How can a small protein grip a helical surface where leucines and alanines lie among charged and polar side chains? A binder must cover the nonpolar patches while paying for any water it strips from their neighbours. Here the surface belongs to a DUF2508 family protein from Companilactobacillus, and the binder is a two-helix minibinder of 64 residues.

Target sequence: MLQVKPKSVIYRRSQTPISDERQTVIDEISKESVYLERAIDNLQHQFEHMDQLRKNYSDLFSSPFLMLKLEGSLLNAYSLRKCYDAELRKLVAESD

Starting binder: MNRSPEERRADQERYRRSVNGYFDGALAELDKAIAVAQGPRSLARLEQIKRDWEEFKREVNAFF

Backbone model:
């Protein structure tokens, strides 16, 4: 179904190609988002792991700033992931 | 009487290995994101996050 409407209708099933440039941007942001999400998952596990180590080995974590810095880094990475999600939603949206 | 030096060393090695595993995994995925990054703003943010996580890895390892 070809039409003047935005690509939103055809996007439910991508039967007609979106422009090569637009699809390339979607693919690239998707890759970045997937890799960033995997990196965040690893750092979240690190945070939980260090919290457990802190409880068992308090002398290893005498500085409270390390946990605060890890939390800040996770927030920074989450912020970037939100930017990717917002851009993908705009590029993928087929309605105006 | 005193804790065994061998036991203390074994604990430190376990902590170091565990901590580095998560950091190395996160940094490897971040390097993949950097390798495919298409915008200068996106690349700059990813590189800043990578520098931060590398510094955290060094700081954590300094405790062991």
């Amino acid at each position: 179904m070809l039409q003047v409407k935005p690509k939103s209708v055809i996007y439910r099933r991508s039967q007609t190609p979106i422009s090569d440039e637009r699809q390339t941007v979607i693919d690239e942001i998707s890759k970045e988002s997937v890799y960033l999400e995997r990196a965040i998952d690893n750092l979240q596990h690190q945070f939980e792991h260090m919290d457990q180590l802190r409880k068992n080995y308090s002398d290893l974590f005498s500085s409270p700033f390390l946990m605060l810095k890890l939390e800040g880094s996770l927030l920074n990475a989450y912020s970037l992931r939100k930017c990717y999600d917002a851009e993908l939603r705009k590029l993928v949206a087929e309605s105006d | 009487m005193n804790r065994s030096p061998e036991e203390r060393r074994a604990d430190q090695e376990r902590y170091r290995r565990s901590v580095n595993g998560y950091f190395d995994g996160a940094l490897a995925e971040l390097d993949k994101a950097i390798a495919v990054a298409q915008g200068p703003r996106s690349l700059a943010r990813l590189e800043q996050i990578k520098r931060d996580w590398e510094e955290f890895k060094r700081e954590v390892n300094a405790f062991f």

All structures and effects on binding are computed, not measured, and may be mistaken. Each variant is compared with the baseline, the best design up to that point.

## Variant 1

Problem: What does Y22F+E29R do to the binder's first helix?

Solution: The variant ranks worse. In the baseline, binder Tyr22 lies against target His45, Gln46 and His49, and Glu29 against target Arg38 and Ala39. Placing arginine beside arginine may cause repulsion, but the variant has no reliable pose, and the lost hydroxyl could also matter.

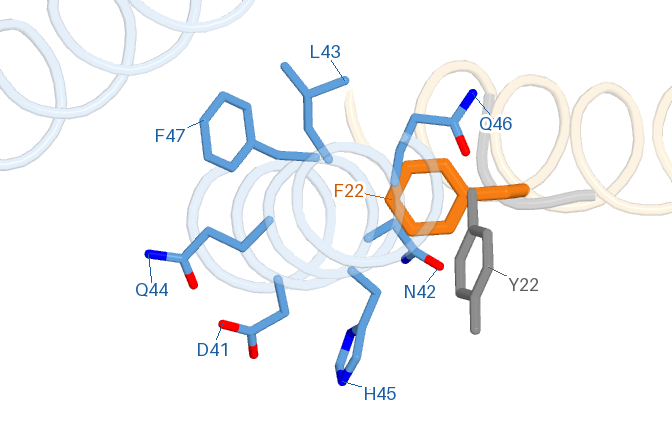
Y22F laid onto the baseline pose, with the old side chain gray, the new one orange, and target residues including His45 and Gln46 blue. Each close-up shows one of several predicted models, with close polar atoms joined by dashes; the text counts only contacts that most of the models share.

## Variant 2

Problem: How does the second helix respond to L46P+I49Q?

Solution: The design ranks far worse, and its placement is uncertain. Binder Leu46 normally covers target Leu80, while Ile49 meets target Asn76 and Ala77. Proline tends to break helices and glutamine makes a nonpolar contact polar, so either could be responsible.

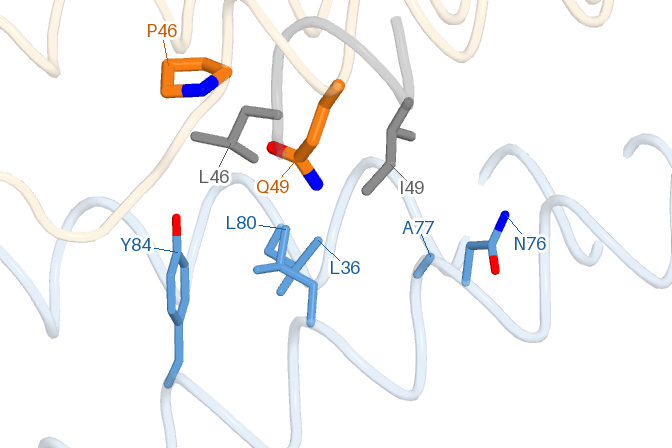
L46P+I49Q near target Asn76, Ala77 and Leu80.

## Variant 3

Problem: A26I+L30F enlarges two nonpolar side chains. What follows?

Solution: It ranks worse. Before the change, binder Ala26 rests on target Asn42, and Leu30 only grazes target Leu36 and Ala39. Crowding is plausible, though no trustworthy model of the new contacts exists.

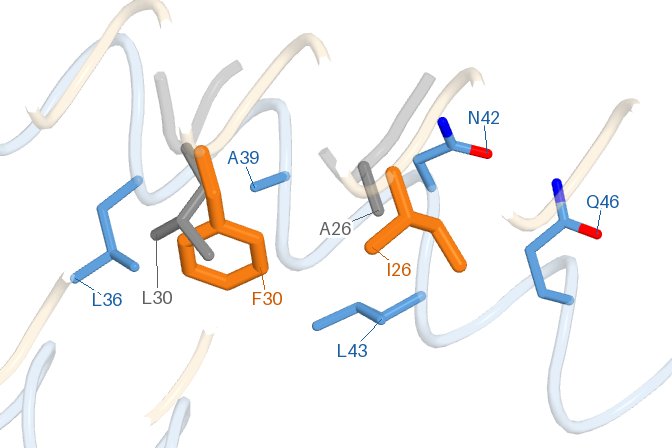
A26I+L30F beside target Leu36, Ala39 and Asn42.

## Variant 4

Problem: What about the large rings of F23W+A26Y?

Solution: This pair ranks worse and cannot be placed with confidence. Binder Phe23 already occupies the space by target Leu43 and Gln46, with Ala26 a turn away on target Asn42. Added bulk may hold the helices apart.

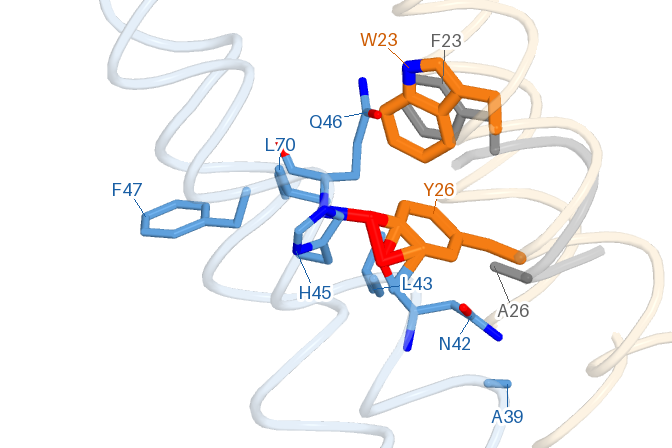
F23W+A26Y with target Asn42, Leu43 and Gln46.

## Variant 5

Problem: S18Y+F56L adds one ring and removes another. Where does it rank?

Solution: About level with the baseline, which stays. Binder Ser18 hydrogen-bonds to target His49, whereas Tyr18 merely brushes target Gln46. Leu56 keeps the phenylalanine's contacts with target Lys69 and Leu70, suggesting that the ring is dispensable. Binder Tyr15 also leaves target Tyr57.

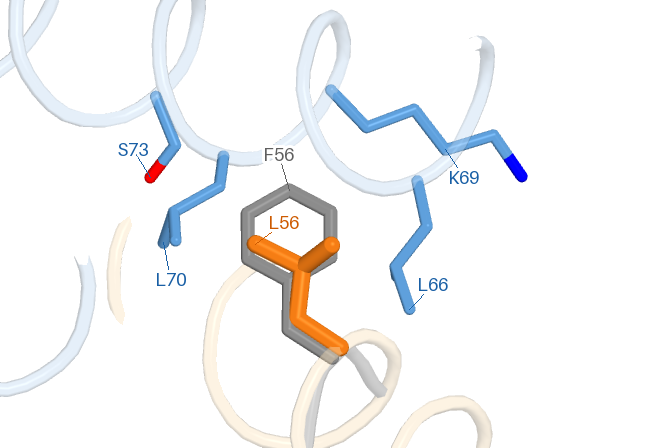
F56L beside target Lys69 and Leu70.

## Variant 6

Problem: How does the binder fare when E29Q+V36R makes it more positive?

Solution: It ranks about the same, and neither change is kept. Gln29 lies on target Arg38 and Ala39 as glutamate does. Arg36 retains valine's contacts with target Lys31 and Tyr35, leaves target Glu32 and forms a salt bridge with target Glu28. Repulsion from that nearby lysine may cancel the gain.

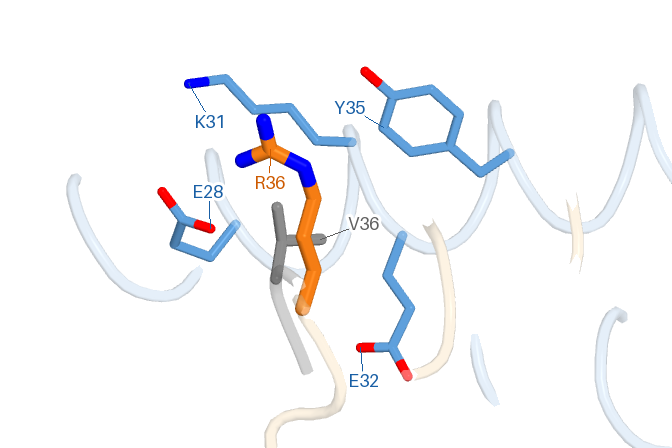
V36R among target Glu28, Lys31, Glu32 and Tyr35.

## Variant 7

Problem: What happens with E29Q+W53F, which shrinks the binder's largest side chain?

Solution: The ranking hardly moves, so the baseline stands. Gln29 again preserves its contacts. Phe53 still meets target Leu43 and Ser73, but lacks tryptophan's hydrogen bond to that serine and its reach to target Ala39. Elsewhere, binder Arg8 gains a salt bridge with target Asp59.

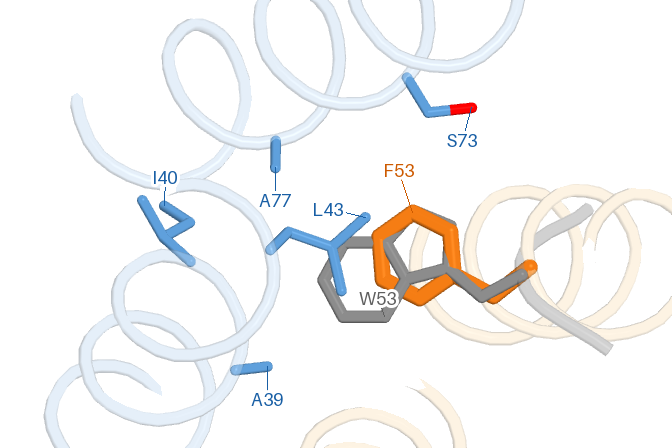
W53F facing target Ala39, Leu43 and Ser73.

## Variant 8

Problem: F23A+F63L replaces a phenylalanine on each helix. What is the effect?

Solution: The variant ranks far better and becomes the baseline. Where Phe23 presses on target Leu43 and Gln46, Ala23 only skims the glutamine. Leu63 keeps target Leu66 and exchanges target Leu60 for Phe61.

Binder Arg8 and Asp11 now reach target Tyr57, and binder Tyr15 reaches target Gln52, although binder Trp53 loses its hydrogen bond. Less bulk may let the first helix settle along the target, but neither change can be credited alone.

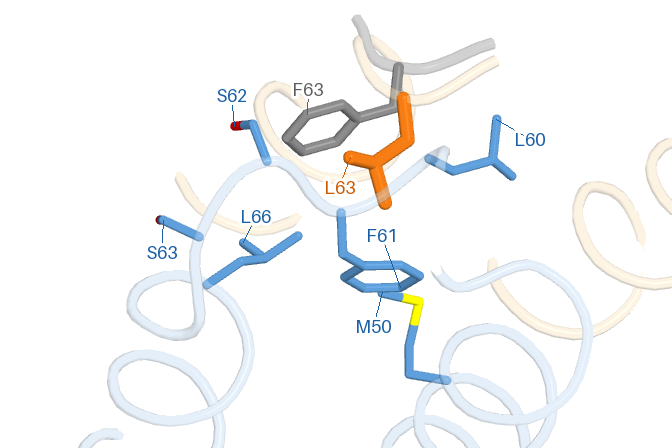
F63L near target Leu60, Phe61 and Leu66.

## Variant 9

Problem: With one side chain lengthened and another shortened, how does A33L+E59D compare?

Solution: It ranks far worse. Ala33 lightly touches target Glu32 and Tyr35, while Leu33 lies against the glutamate, which loses its contact with binder Val36 and its hydrogen bond to binder Ser42. Asp59 keeps the salt bridge to target Lys69 but loses Glu59's packing there and on target Leu66. Either disturbance could account for the drop.

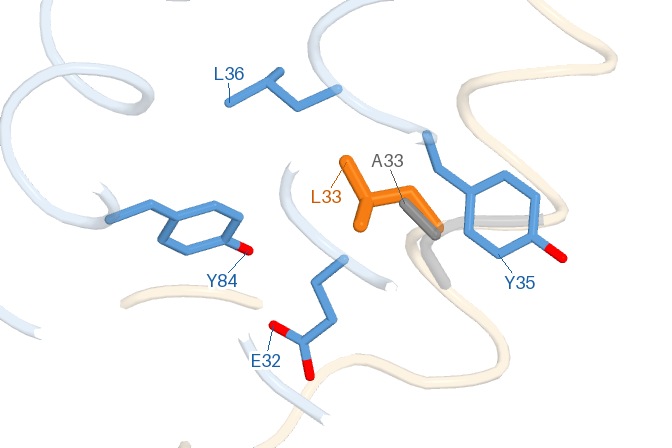
A33L beside target Glu32 and Tyr35.

## Variant 10

Problem: What comes of A26E+L46P?

Solution: The result ranks far worse, with no dependable pose. In this baseline, binder Ala26 faces target Ala39 and Leu43, an unpromising place for a charge, and Leu46 covers target Leu80. Both proline variants fall steeply, which fits a damaged second helix without isolating the cause.

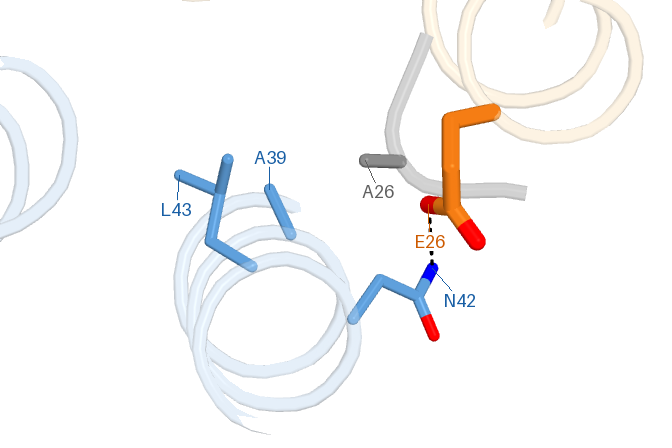
A26E with target Ala39, Asn42 and Leu43.

## Variant 11

Problem: S18I+F56I puts an isoleucine on each helix. How does it rank?

Solution: Better, and both changes carry forward. Ile18 gives up serine's hydrogen bond to target His49 but stays against that residue. Ile56 contacts target Lys69 and Leu70, where the baseline's Phe56 meets only the leucine. Since S18Y+F56L is neutral on an earlier baseline, isoleucine's shape may suit one or both sites.

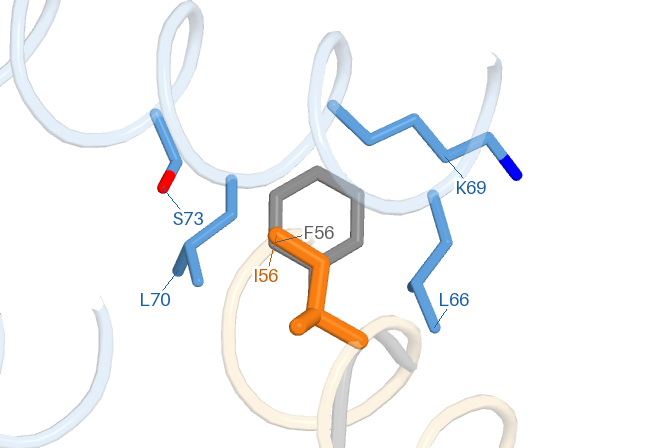
F56I next to target Lys69 and Leu70.

## Variant 12

Problem: How does the middle of the first helix take V19F+A26V?

Solution: The variant ranks far worse. Val19 sits on target His49 and Met50; Phe19 keeps the methionine but turns to target Gln46, adding a backbone hydrogen bond. Val26 keeps target Leu43 and trades target Ala39 for Asn42. Binder Trp53 also shifts from target Ala39 toward Gln46 and Leu70, suggesting that the larger residues displace the binder.

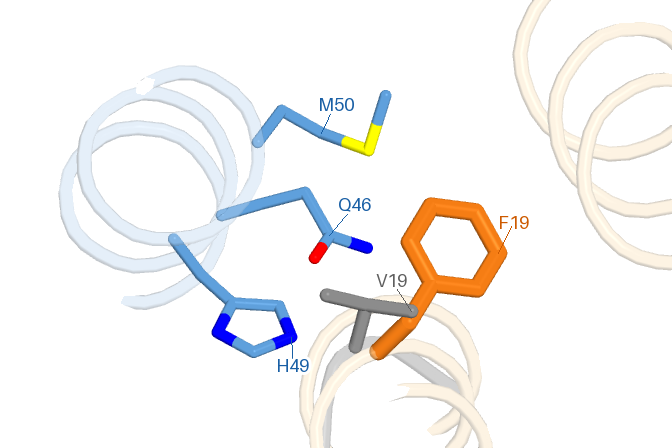
V19F among target Gln46, His49 and Met50.

## Variant 13

Problem: P40S+W53T brings small polar residues to the connecting loop and second helix. What results?

Solution: It ranks better and is the new baseline. Pro40 has no consistent partner, and Ser40 just grazes target Glu32. Trp53's packing on target Ala39 and Leu43 gives way to Thr53's faint contact with target Leu43 and Ser73.

These contacts alone do not explain the gain, which may come from a reseating of the binder. Its Val36 and Ala37 take over target Glu28 and Glu32 from binder Gln38, and its Phe64 reaches target Leu60.

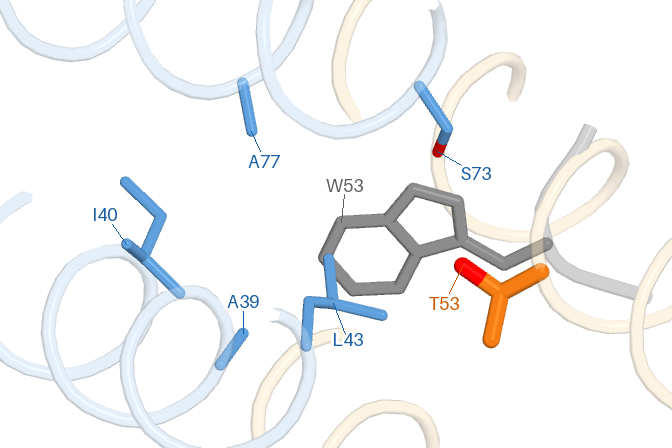
W53T opposite target Ala39, Leu43 and Ser73.

## Variant 14

Problem: What does Y15F+R45N do by altering two hydrogen-bonding side chains?

Solution: The rank is essentially unchanged, and the baseline remains. Phe15 loses tyrosine's bond to target Asn56 but stays on target Gln52, Leu53 and Tyr57. Asn45 loses arginine's bond to target Ser79 but stays on target Leu80. Those bonds may add little because water competes for them.

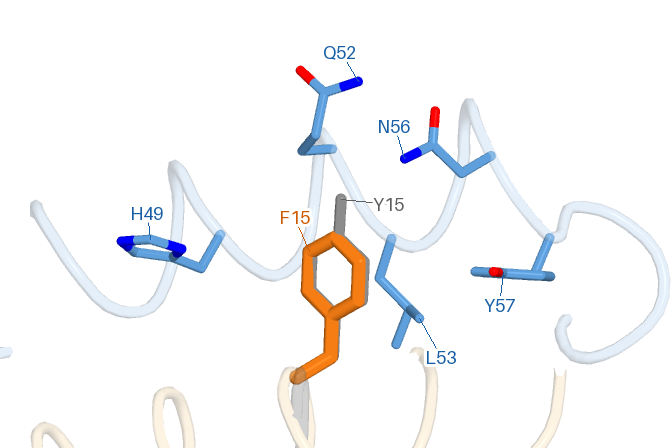
Y15F with target Gln52, Leu53, Asn56 and Tyr57.

## Variant 15

Problem: And if position 45 becomes nonpolar, in Y15F+R45L?

Solution: This also ranks about the same and is set aside. The same hydrogen bonds disappear, Leu45 rests on target Leu80, and Phe15 adds target His49. Binder Ser42 gains hydrogen bonds to target Glu32 and Tyr84. Position 45 apparently needs no charge.

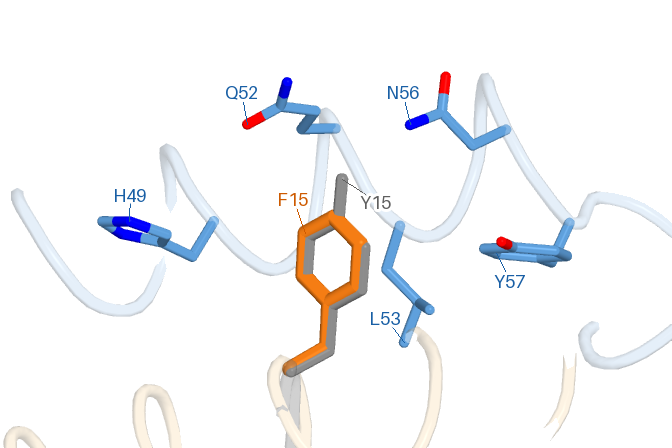
Y15F near target His49, Leu53 and Tyr57.

## Variant 16

Problem: Y22A+R45K removes a ring and swaps one base for another. Where does it land?

Solution: It ranks alongside the baseline without replacing it. Ala22 keeps target His45 and Gln46 but loses tyrosine's contact with target Asn42. Lys45 retains target Leu80 without the bond to target Ser79. The ring seems unnecessary, although new bonds from binder Ser42 to target Glu32 and Tyr84 may compensate.

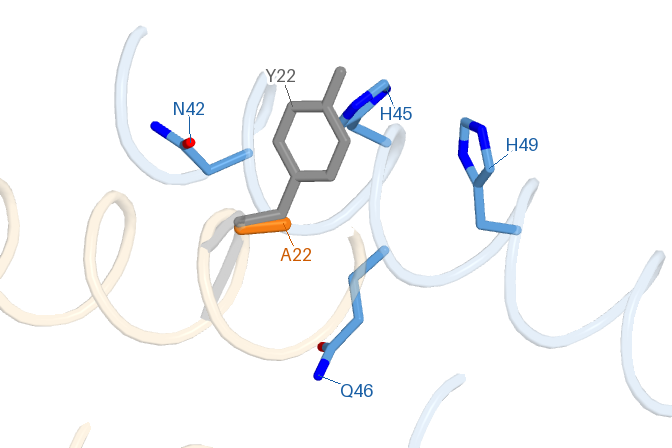
Y22A beside target Asn42, His45 and Gln46.

## Variant 17

Problem: What follows from G39S+E59R, a loop change with a charge reversal?

Solution: The design ranks about the same, so the baseline holds. Neither Gly39 nor Ser39 steadily engages the target. Arg59 forfeits glutamate's salt bridge with target Lys69 and lies along target Phe65 and Leu66, while binder Asp52 meets that lysine. The new packing may offset the lost charge pair.

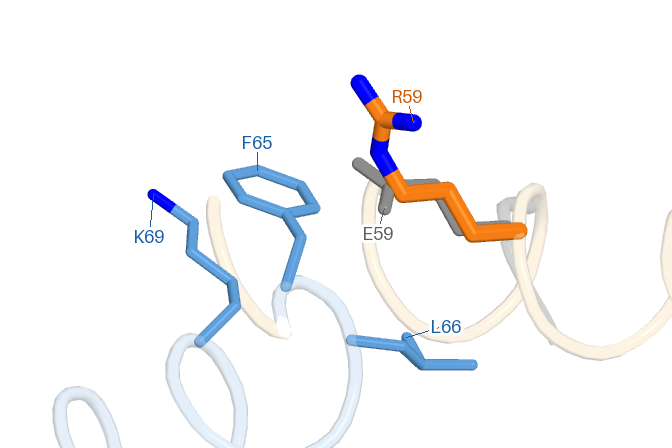
E59R with target Phe65, Leu66 and Lys69.

## Variant 18

Problem: How does A26L+L46Y, enlarging a residue on each helix, compare?

Solution: It ranks worse. Leu26 adds target Ala39 to alanine's contact with target Leu43. Tyr46 keeps leucine's hold on target Leu80 and hydrogen-bonds to target Glu32 and Tyr84. However, binder Leu30, Val36 and Ala37 lose target Ala39, Glu28 and Glu32, respectively. The local gains may come at the expense of the neighbouring fit.

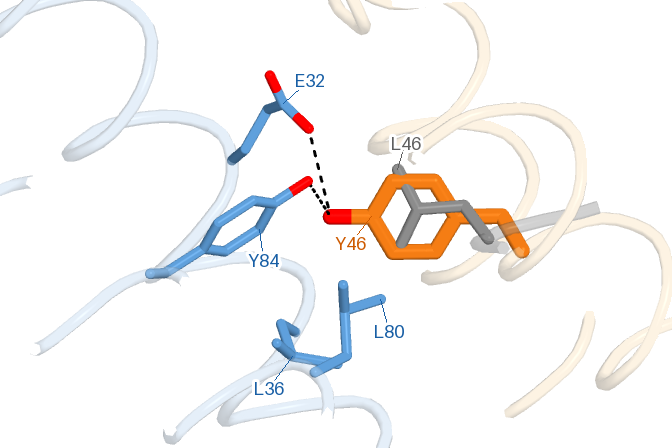
L46Y among target Glu32, Leu80 and Tyr84.

## What the target wants

The best design is variant 13, which combines F23A+F63L, S18I+F56I and P40S+W53T and ranks far better than the start.

Final binder: MNRSPEERRADQERYRRIVNGYADGALAELDKAIAVAQGSRSLARLEQIKRDTEEIKREVNALF

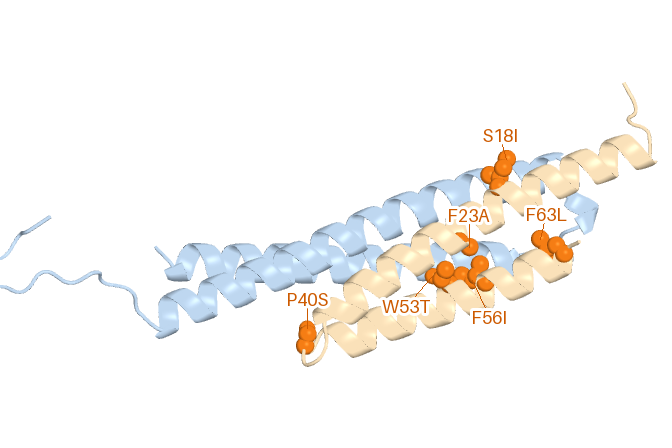
The final complex, with the target pale blue, the binder pale orange and the side chains that differ from the start as orange spheres.

The predictions favor a long interface built largely from compact nonpolar side chains. On the binder's first helix, an aromatic ring at 15 covers target Leu53 and Tyr57, Ile18 and Val19 lie by target His49 and Met50, and Val36 meets target Glu32 and Tyr35. On the second, Leu46 and Ile49 cover target Leu80, Asn76 and Ala77, while Ile56, Val60 and Leu63 follow the patch around target Leu70, Leu66 and Phe61. Salt bridges to target Asp59, Lys69 and Glu87 accompany this packing, though binder position 59 tolerates a charge reversal, and positions 22 and 45 also accept substitutes.

Small residues are favored at binder positions 23, 26 and 53, around target Leu43, and possibly at 33. Every variant that enlarges Ala26 ranks worse, although each carries a second change. For predicted binding, the things to avoid are bulk at 26, probably also at 19 and 33, proline within the second helix, and extra local contacts that cost the fit of neighbouring residues.